Mutations in a helical minibinder against the protease Prp

A tyrosine on a loop marks one end of an otherwise largely helical site on Prp, a ribosomal processing cysteine protease from Bacillota. A 74-residue minibinder was modelled against this site.

Target sequence: MIHADIYFDGSLLKGFIIKGHAGMAESGKDIVCASVSALAQTTLLGLDAYLTVKPRWQLDDEGYIECWLPEGLAPEEMTKAQVIMHTMELGLLCIEESYGQYLKVSKRRWTKCC

Starting binder: MSPSLIRLYEKRFSNLREVARSGEEMLIELAIGLIEAILTILNEMSGPAARDFRRRFTDLLAEARAALAEARRQ

Computed backbone of the complex, before any changes:
């Protein structure tokens, strides 16, 4: 099971953590993992390209992806980040709809210490 | 382009190629959208790495579009 935890402060998407494995049959496992990884890491590329204050992120070889928006983004920068991040969320929800046995998307409450 | 950014583009290319070859219509559509977004970003970049990735992702986009057409016939 891949877990995608998306962290919100009210309606504002502040970051996300993706971890785990699909647990599909051998032939199907790589496709859901590859799709989630492609969506999440393309989101990182978008944030890096369009924000002047860059997000923090961490990746490992076992499918872990973590990303956090920086503090104090100007309103225009926050608007760009929200479009990019919510586009990722929509993509994850679409994958979950068709592959919900392998992907769970959960909303979490963001706190400053996270 | 930094080495860490090059690694991100390399990994995206490899993963998106795998998704484009999946035969799954919805996932191939997702891959096409992501490749197009990556090309938009790359088109604003200069230098030999950006040119190389633009060429490679352009070719992959054509492959993915062909794969989508094939998936829809089935």
């Amino acid at each position: 099971m891949i877990h995608a935890d998306i962290y919100f402060d009210g309606s504002l998407l502040k970051g996300f953590i993706i971890k785990g494995h699909a647990g599909m049959a051998e032939s199907g496992k790589d496709i859901v993992c590859a799709s989630v990884s492609a969506l999440a890491q393309t989101t990182l590329l978008g944030l890096d390209a369009y924000l002047t204050v860059k997000p923090r992120w961490q990746l490992d070889d076992e499918g872990y992806i973590e990303c956090w928006l920086p503090e104090g983004l100007a309103p225009e920068e926050m608007t760009k980040a929200q479009v990019i991040m919510h586009t990722m969320e929509l993509g994850l929800l679409c994958i979950e709809e068709s592959y919900g046995q392998y992907l769970k998307v959960s909303k979490r409450r963001w706190t400053k210490c996270c | 382009m930094s080495p860490s950014l090059i690694r991100l583009y390399e990994k995206r290319f490899s993963n998106l190629r795998e998704v484009a070859r999946s035969g799954e219509e919805m996932l191939i559509e997702l891959a096409i959208g992501l490749i197009e977004a990556i090309l938009t970003i790359l088109n604003e970049m200069s230098g030999p790495a950006a040119r190389d990735f633009r060429r490679r992702f352009t070719d992959l986009l054509a492959e993915a579009r062909a794969a989508l057409a094939e998936a829809r016939r089935q």

Nothing was measured in the laboratory: every structure was predicted, and every effect was judged by computation. Each variant was made from the best design so far, the baseline, and compared with it.

(1) L8F and L34V altered both binding helices. L8 had rested on target L45, and L34 on target A38, L39 and T42. As a result of the pair, predicted affinity decreased. No reliable pose emerged, and neither the bulkier phenylalanine nor the shorter valine could be singled out.

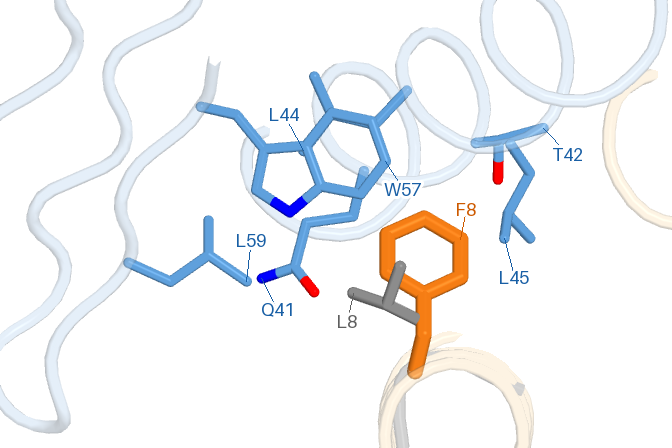
L8F laid onto the earlier pose near target L45 and W57, with the old side chain gray, the new one orange and target residues blue. In every panel, a dashed line is a polar contact in that particular model; the text goes by what most predictions agree on, which may be fewer bonds.

(2) L27Y replaced a second-helix leucine lying against target I31 and Y99. With this mutation, the modelled affinity fell. The binder could not be placed with confidence; a large, polar-tipped ring may have fitted poorly there.

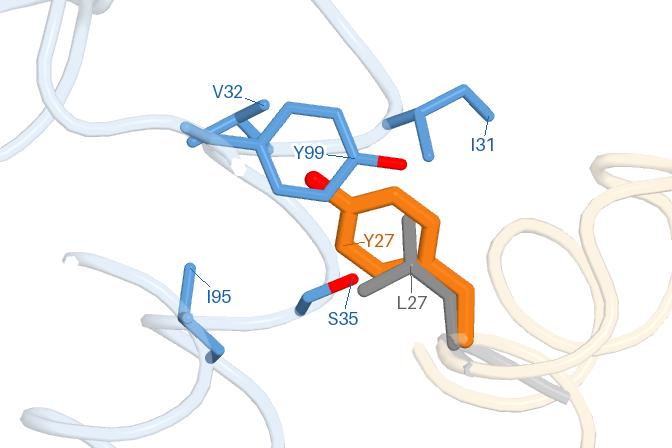
L27Y laid onto the earlier pose, beside target I31 and Y99.

(3) L34Y changed only the leucine meeting target A38, L39 and T42. Introduced into the binder, it compromised the predicted affinity. The pose was uncertain, but tyrosine plausibly needed more room than this patch of target helix offered.

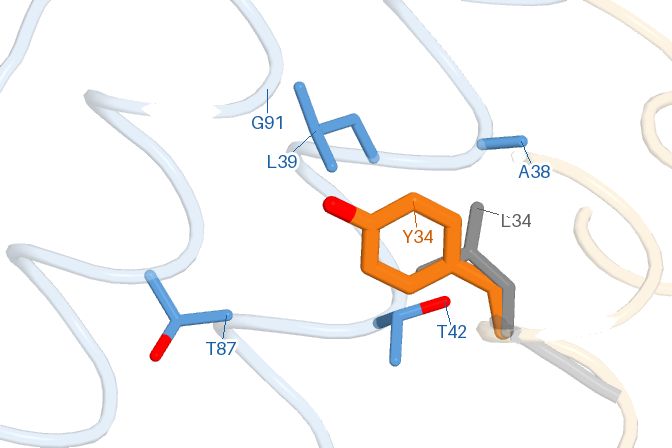
L34Y with target A38, L39 and T42.

(4) L27I put an isomer in place of the leucine touching target I31 and Y99. For this binder, the computed association was disfavored relative to the baseline, and no dependable pose was found. Since tyrosine had also lost, leucine's particular shape seemed to matter.

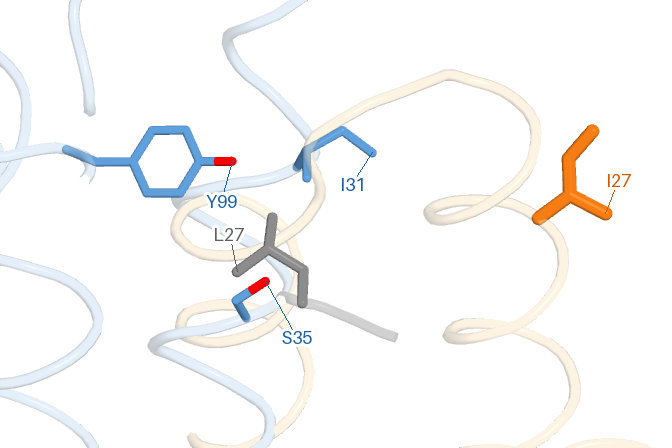
L27I laid onto the earlier pose, near target I31, S35 and Y99.

(5) N15T and L30A shortened a first-helix asparagine hydrogen-bonded to target S37 and a second-helix leucine touching target I95. Once the binder acquired both, the complex was predicted to be less stable. Its arrangement was unresolved, and lost polar reach or lost hydrophobic bulk could have been responsible.

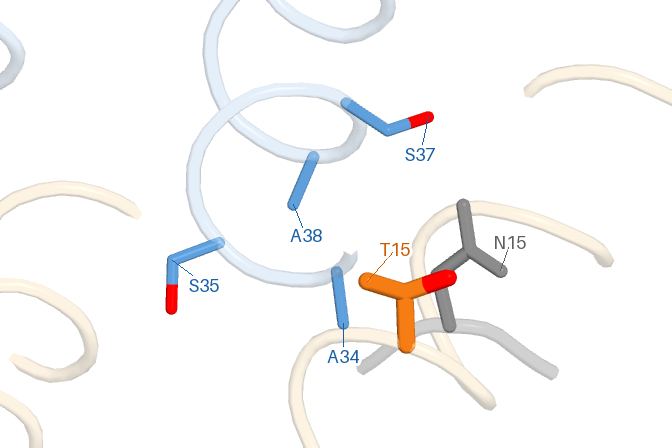
N15T near target A34, S37 and A38.

(6) L34I moved the branch point of the side chain contacting target A38, L39 and T42. The model made this variant a likely looser binder than the baseline, without a trustworthy pose. Matching leucine's size and hydrophobicity was apparently not enough.

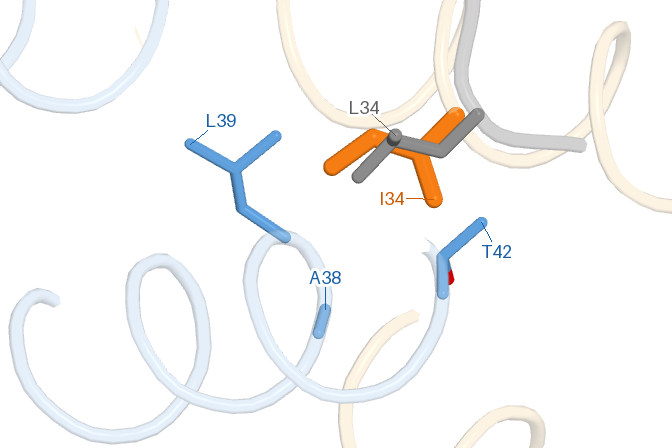
L34I facing target A38, L39 and T42.

(7) L8M and V19W changed first-helix residues lying on target L45 and on target A34 and S35, respectively. As a result, the expected affinity decreased. No convincing complex formed in the model. Tryptophan might have crowded the small target residues, though methionine's part was unknown.

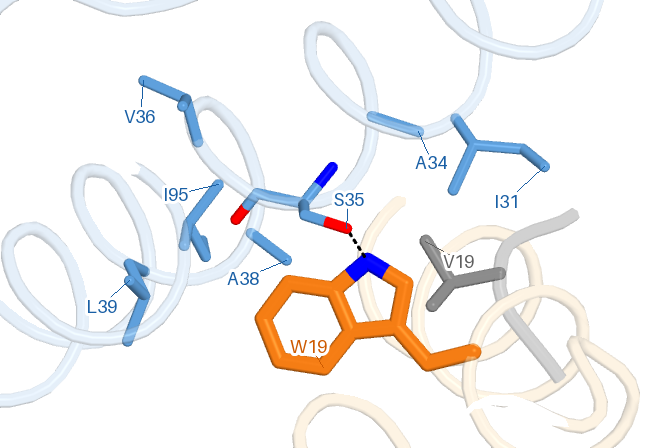
V19W among target I31, A34, S35 and A38.

(8) S22T and I38Y enlarged a loop serine touching target I31 and a second-helix isoleucine touching target T42. With both, the computed affinity fell. The binding mode was left in doubt, and either added bulk could have interfered.

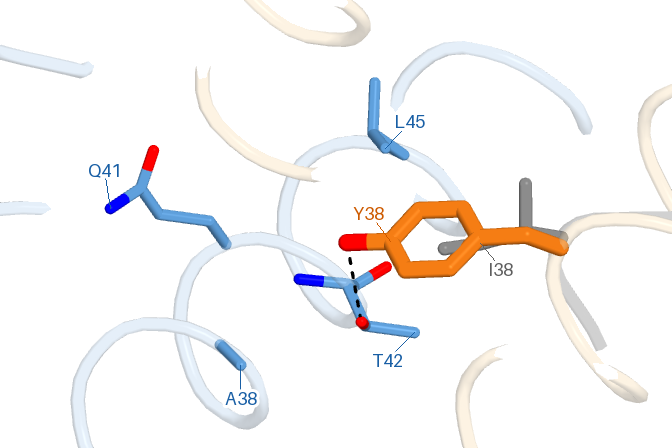
I38Y near target Q41, T42 and L45.

(9) L5T and V19I lay in the first helix, where L5 had only grazed target L45 and D48, and V19 had sat on target A34 and S35. Together they compromised the predicted affinity and left no credible pose. Space at position 19 may have been limited, but neither enlargement was tested alone.

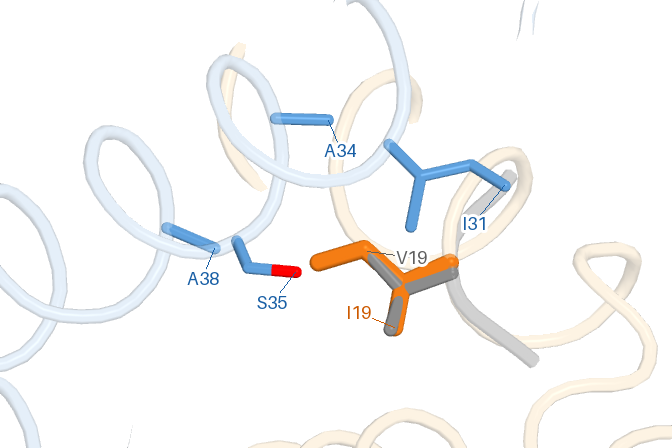
V19I beside target A34 and S35.

(10) L34R brought a charge to the position contacting target A38, L39 and T42. The modelled association was less favorable than the baseline's, and the pose was unreliable. Burying a charge is costly, although the losses with uncharged replacements suggested a broader preference for leucine's shape.

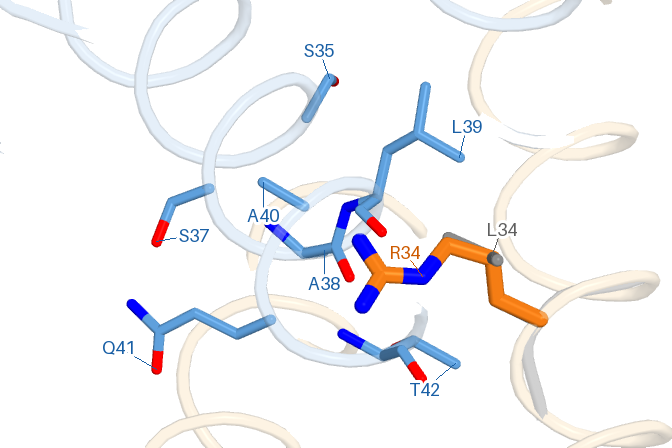
L34R laid onto the earlier pose, near target A38, L39 and T42.

(11) Y9V and E18K removed a first-helix ring from target L45 and reversed the charge of a residue touching target I31. Carrying both, the binder was predicted to form a less stable complex. With no settled pose, the contacts offered no explanation.

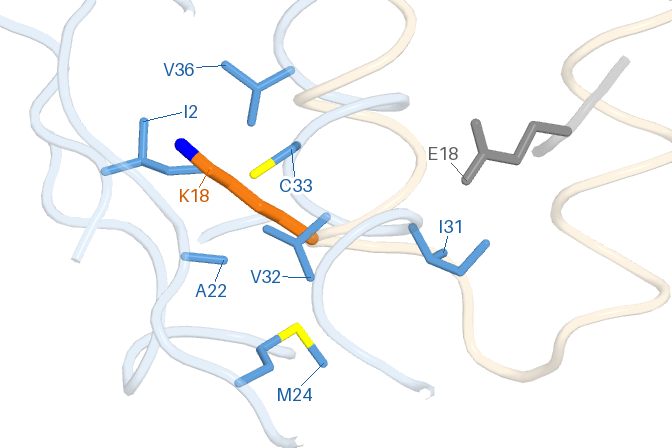
E18K laid onto the earlier pose, near target I31, V32 and C33.

(12) F13L, in the first helix, and D52N, in the third, changed residues with no consistent target contact. The variant was predicted to bind far more tightly and became the new baseline. Neither new residue held a steady contact, but binder I38 gained one with target L45. A smaller side chain or the loss of a charge may have adjusted the binder's own packing; the two mutations were never separated.

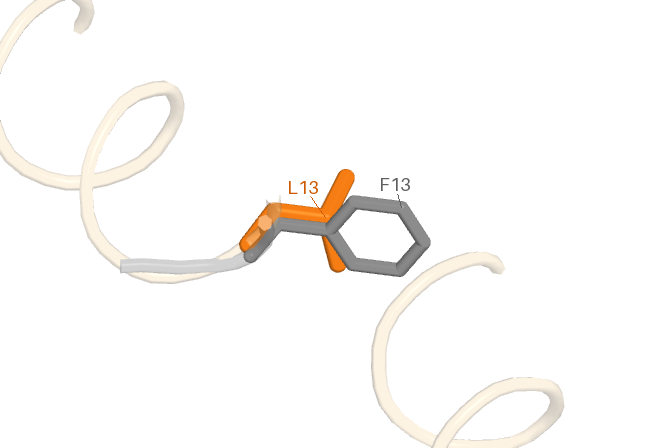
F13L, with no target residue close enough to be drawn.

(13) E18K was now made alone, at the first-helix glutamate that had touched target I31. As a result, predicted affinity decreased. The lysine lay against target A34 instead. Exchanging I31 for a smaller partner may have cost packing, though the contacts did not establish what the charge reversal contributed.

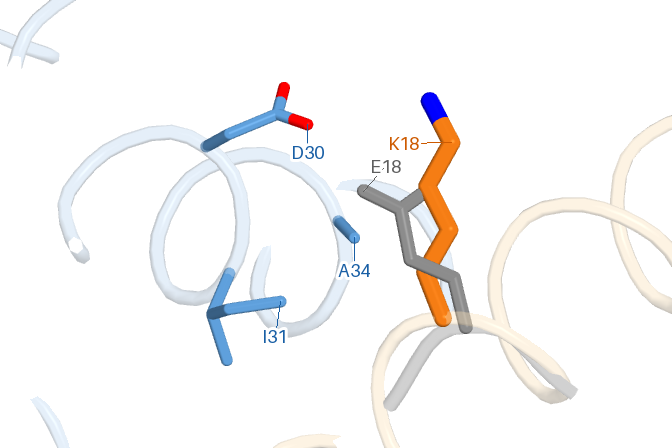
E18K with target D30, I31 and A34.

(14) R12A truncated a first-helix arginine that had lain across target A38, Q41 and T42 and hydrogen-bonded to Q41. With it, the modelled affinity rose sharply, and the mutation was carried forward. A12 made a backbone hydrogen bond with target Q41. Binder L8 gained target L44 and W57, while binder K11 reached target L59. Despite its contacts, the long arginine had probably kept the helix from settling against the target.

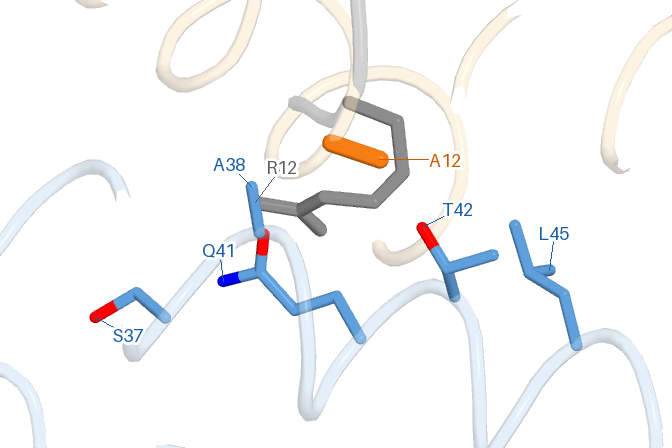
R12A facing target A38, Q41 and T42.

(15) I41L altered a second-helix residue resting on target L45, A49 and Y50. Introduced into the binder, it roughly conserved the predicted affinity and was not retained. Leucine kept the same partners, suggesting that this hydrophobic patch was indifferent to branching.

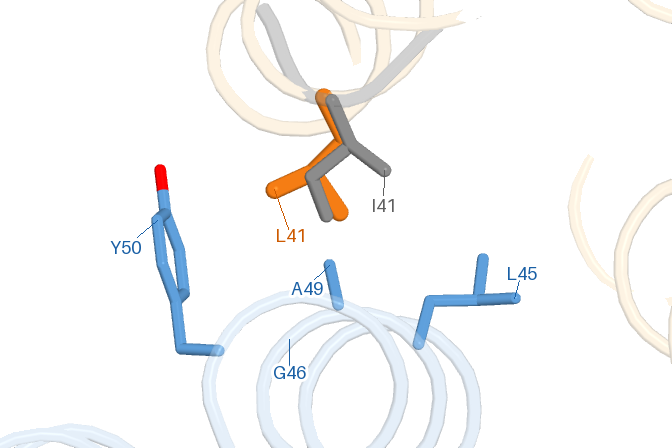
I41L against target L45, A49 and Y50.

(16) A12S added a hydroxyl to the residue whose backbone bonded with target Q41. The computed association was about on par with the baseline, which stood. The backbone bond persisted, and serine was presumably small enough to leave the helix seated.

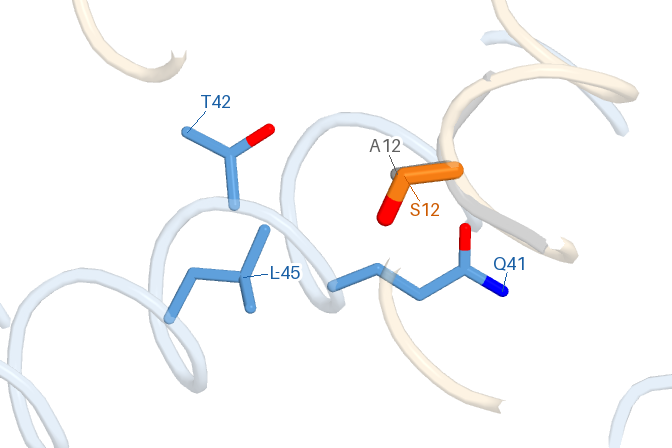
A12S near target Q41, T42 and L45.

(17) L16R replaced a first-helix leucine packed against target A38. Once the binder acquired it, the complex was predicted to be far less stable. No reliable pose remained, probably because a long, charged side chain was ill suited to close contact with an alanine methyl group.

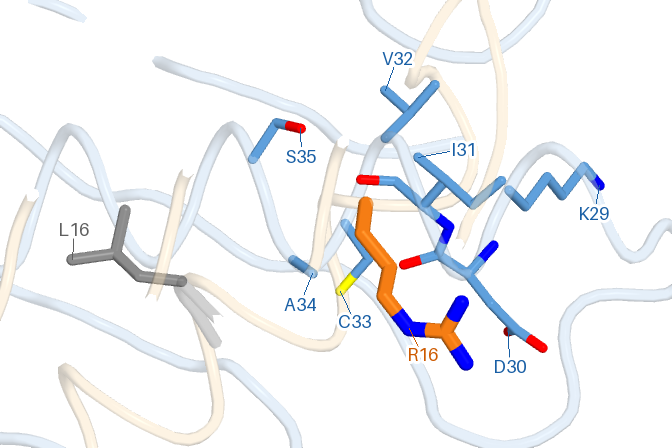
L16R laid onto the earlier pose, with target D30, I31, A34 and S35.

(18) A12T placed a branched side chain where alanine had made its backbone bond to target Q41. The model rated this variant a binder of about the baseline's strength, and alanine stayed. Threonine packed against target Q41 and L45 without that bond, suggesting that compactness mattered more than any one interaction.

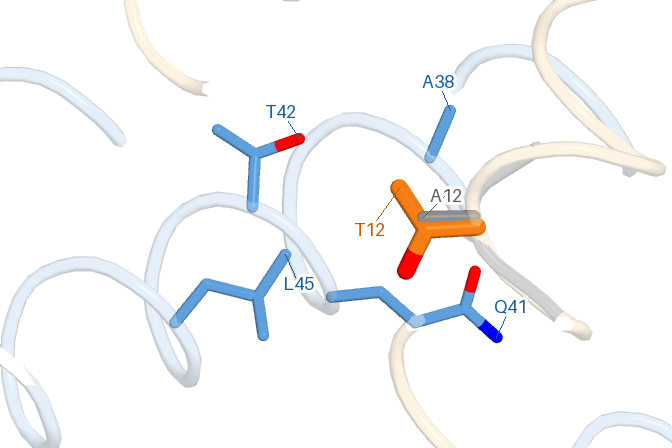
A12T beside target Q41 and L45.

(19) I41F put a ring at the position touching target L45, A49 and Y50. Predicted affinity held roughly level, so the baseline was unchanged. Phenylalanine kept those partners and added target G46, while binder L5 reached target D48. The site evidently had room, but the extra contacts brought no clear benefit.

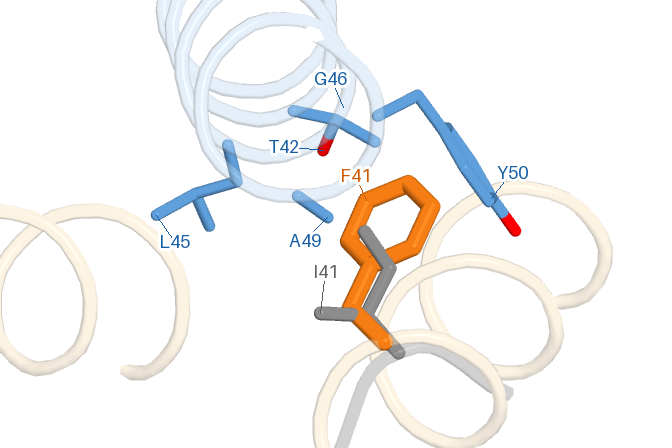
I41F with target L45, G46, A49 and Y50.

The best design overall was variant 14, carrying R12A, F13L and D52N. It had a confidently modelled interface and was predicted to bind far better than the starting design.

Final binder: MSPSLIRLYEKALSNLREVARSGEEMLIELAIGLIEAILTILNEMSGPAARNFRRRFTDLLAEARAALAEARRQ

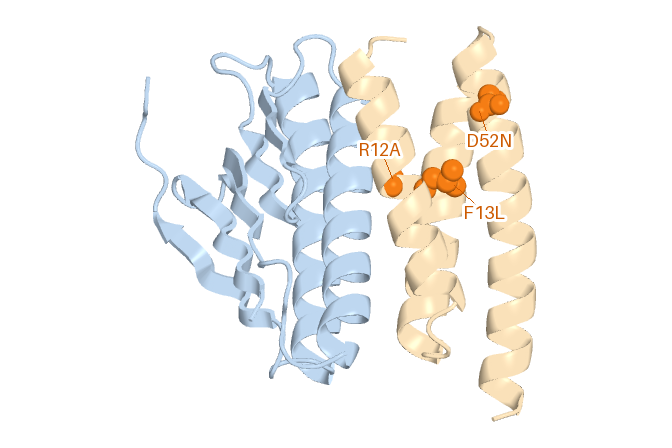
The final complex, with the target pale blue, the binder pale orange and side chains differing from the start as orange spheres.

The predictions favored two binder helices covering the target surface from A34 to Y50 with closely fitted, mostly nonpolar side chains. Binder L16 and V19 lay on the small target residues A34, S35 and A38, with L34 on target A38, L39 and T42. Binder L8, Y9, I38 and I41 surrounded target L45, and L8 also reached target W57. At the other end, binder M26, L27 and L30 shared target I31, I95 and Y99. Polar links ran from binder N15 to target Q41, K11 to target D61, and E24 to target Y99, though none was tested alone.

Within the binder, the predictions favored a compact residue at position 12, whether alanine, serine or threonine, together with the F13L and D52N pair. They preferred leucine at 16, 27 and 34 and glutamate over lysine at 18, while 41 accepted isoleucine, leucine or phenylalanine. They argued against arginine at 12, 16 or 34, and against tyrosine or isoleucine at 27 or 34. Evidence for keeping L8 and V19 was weaker, since these were changed only alongside other mutations.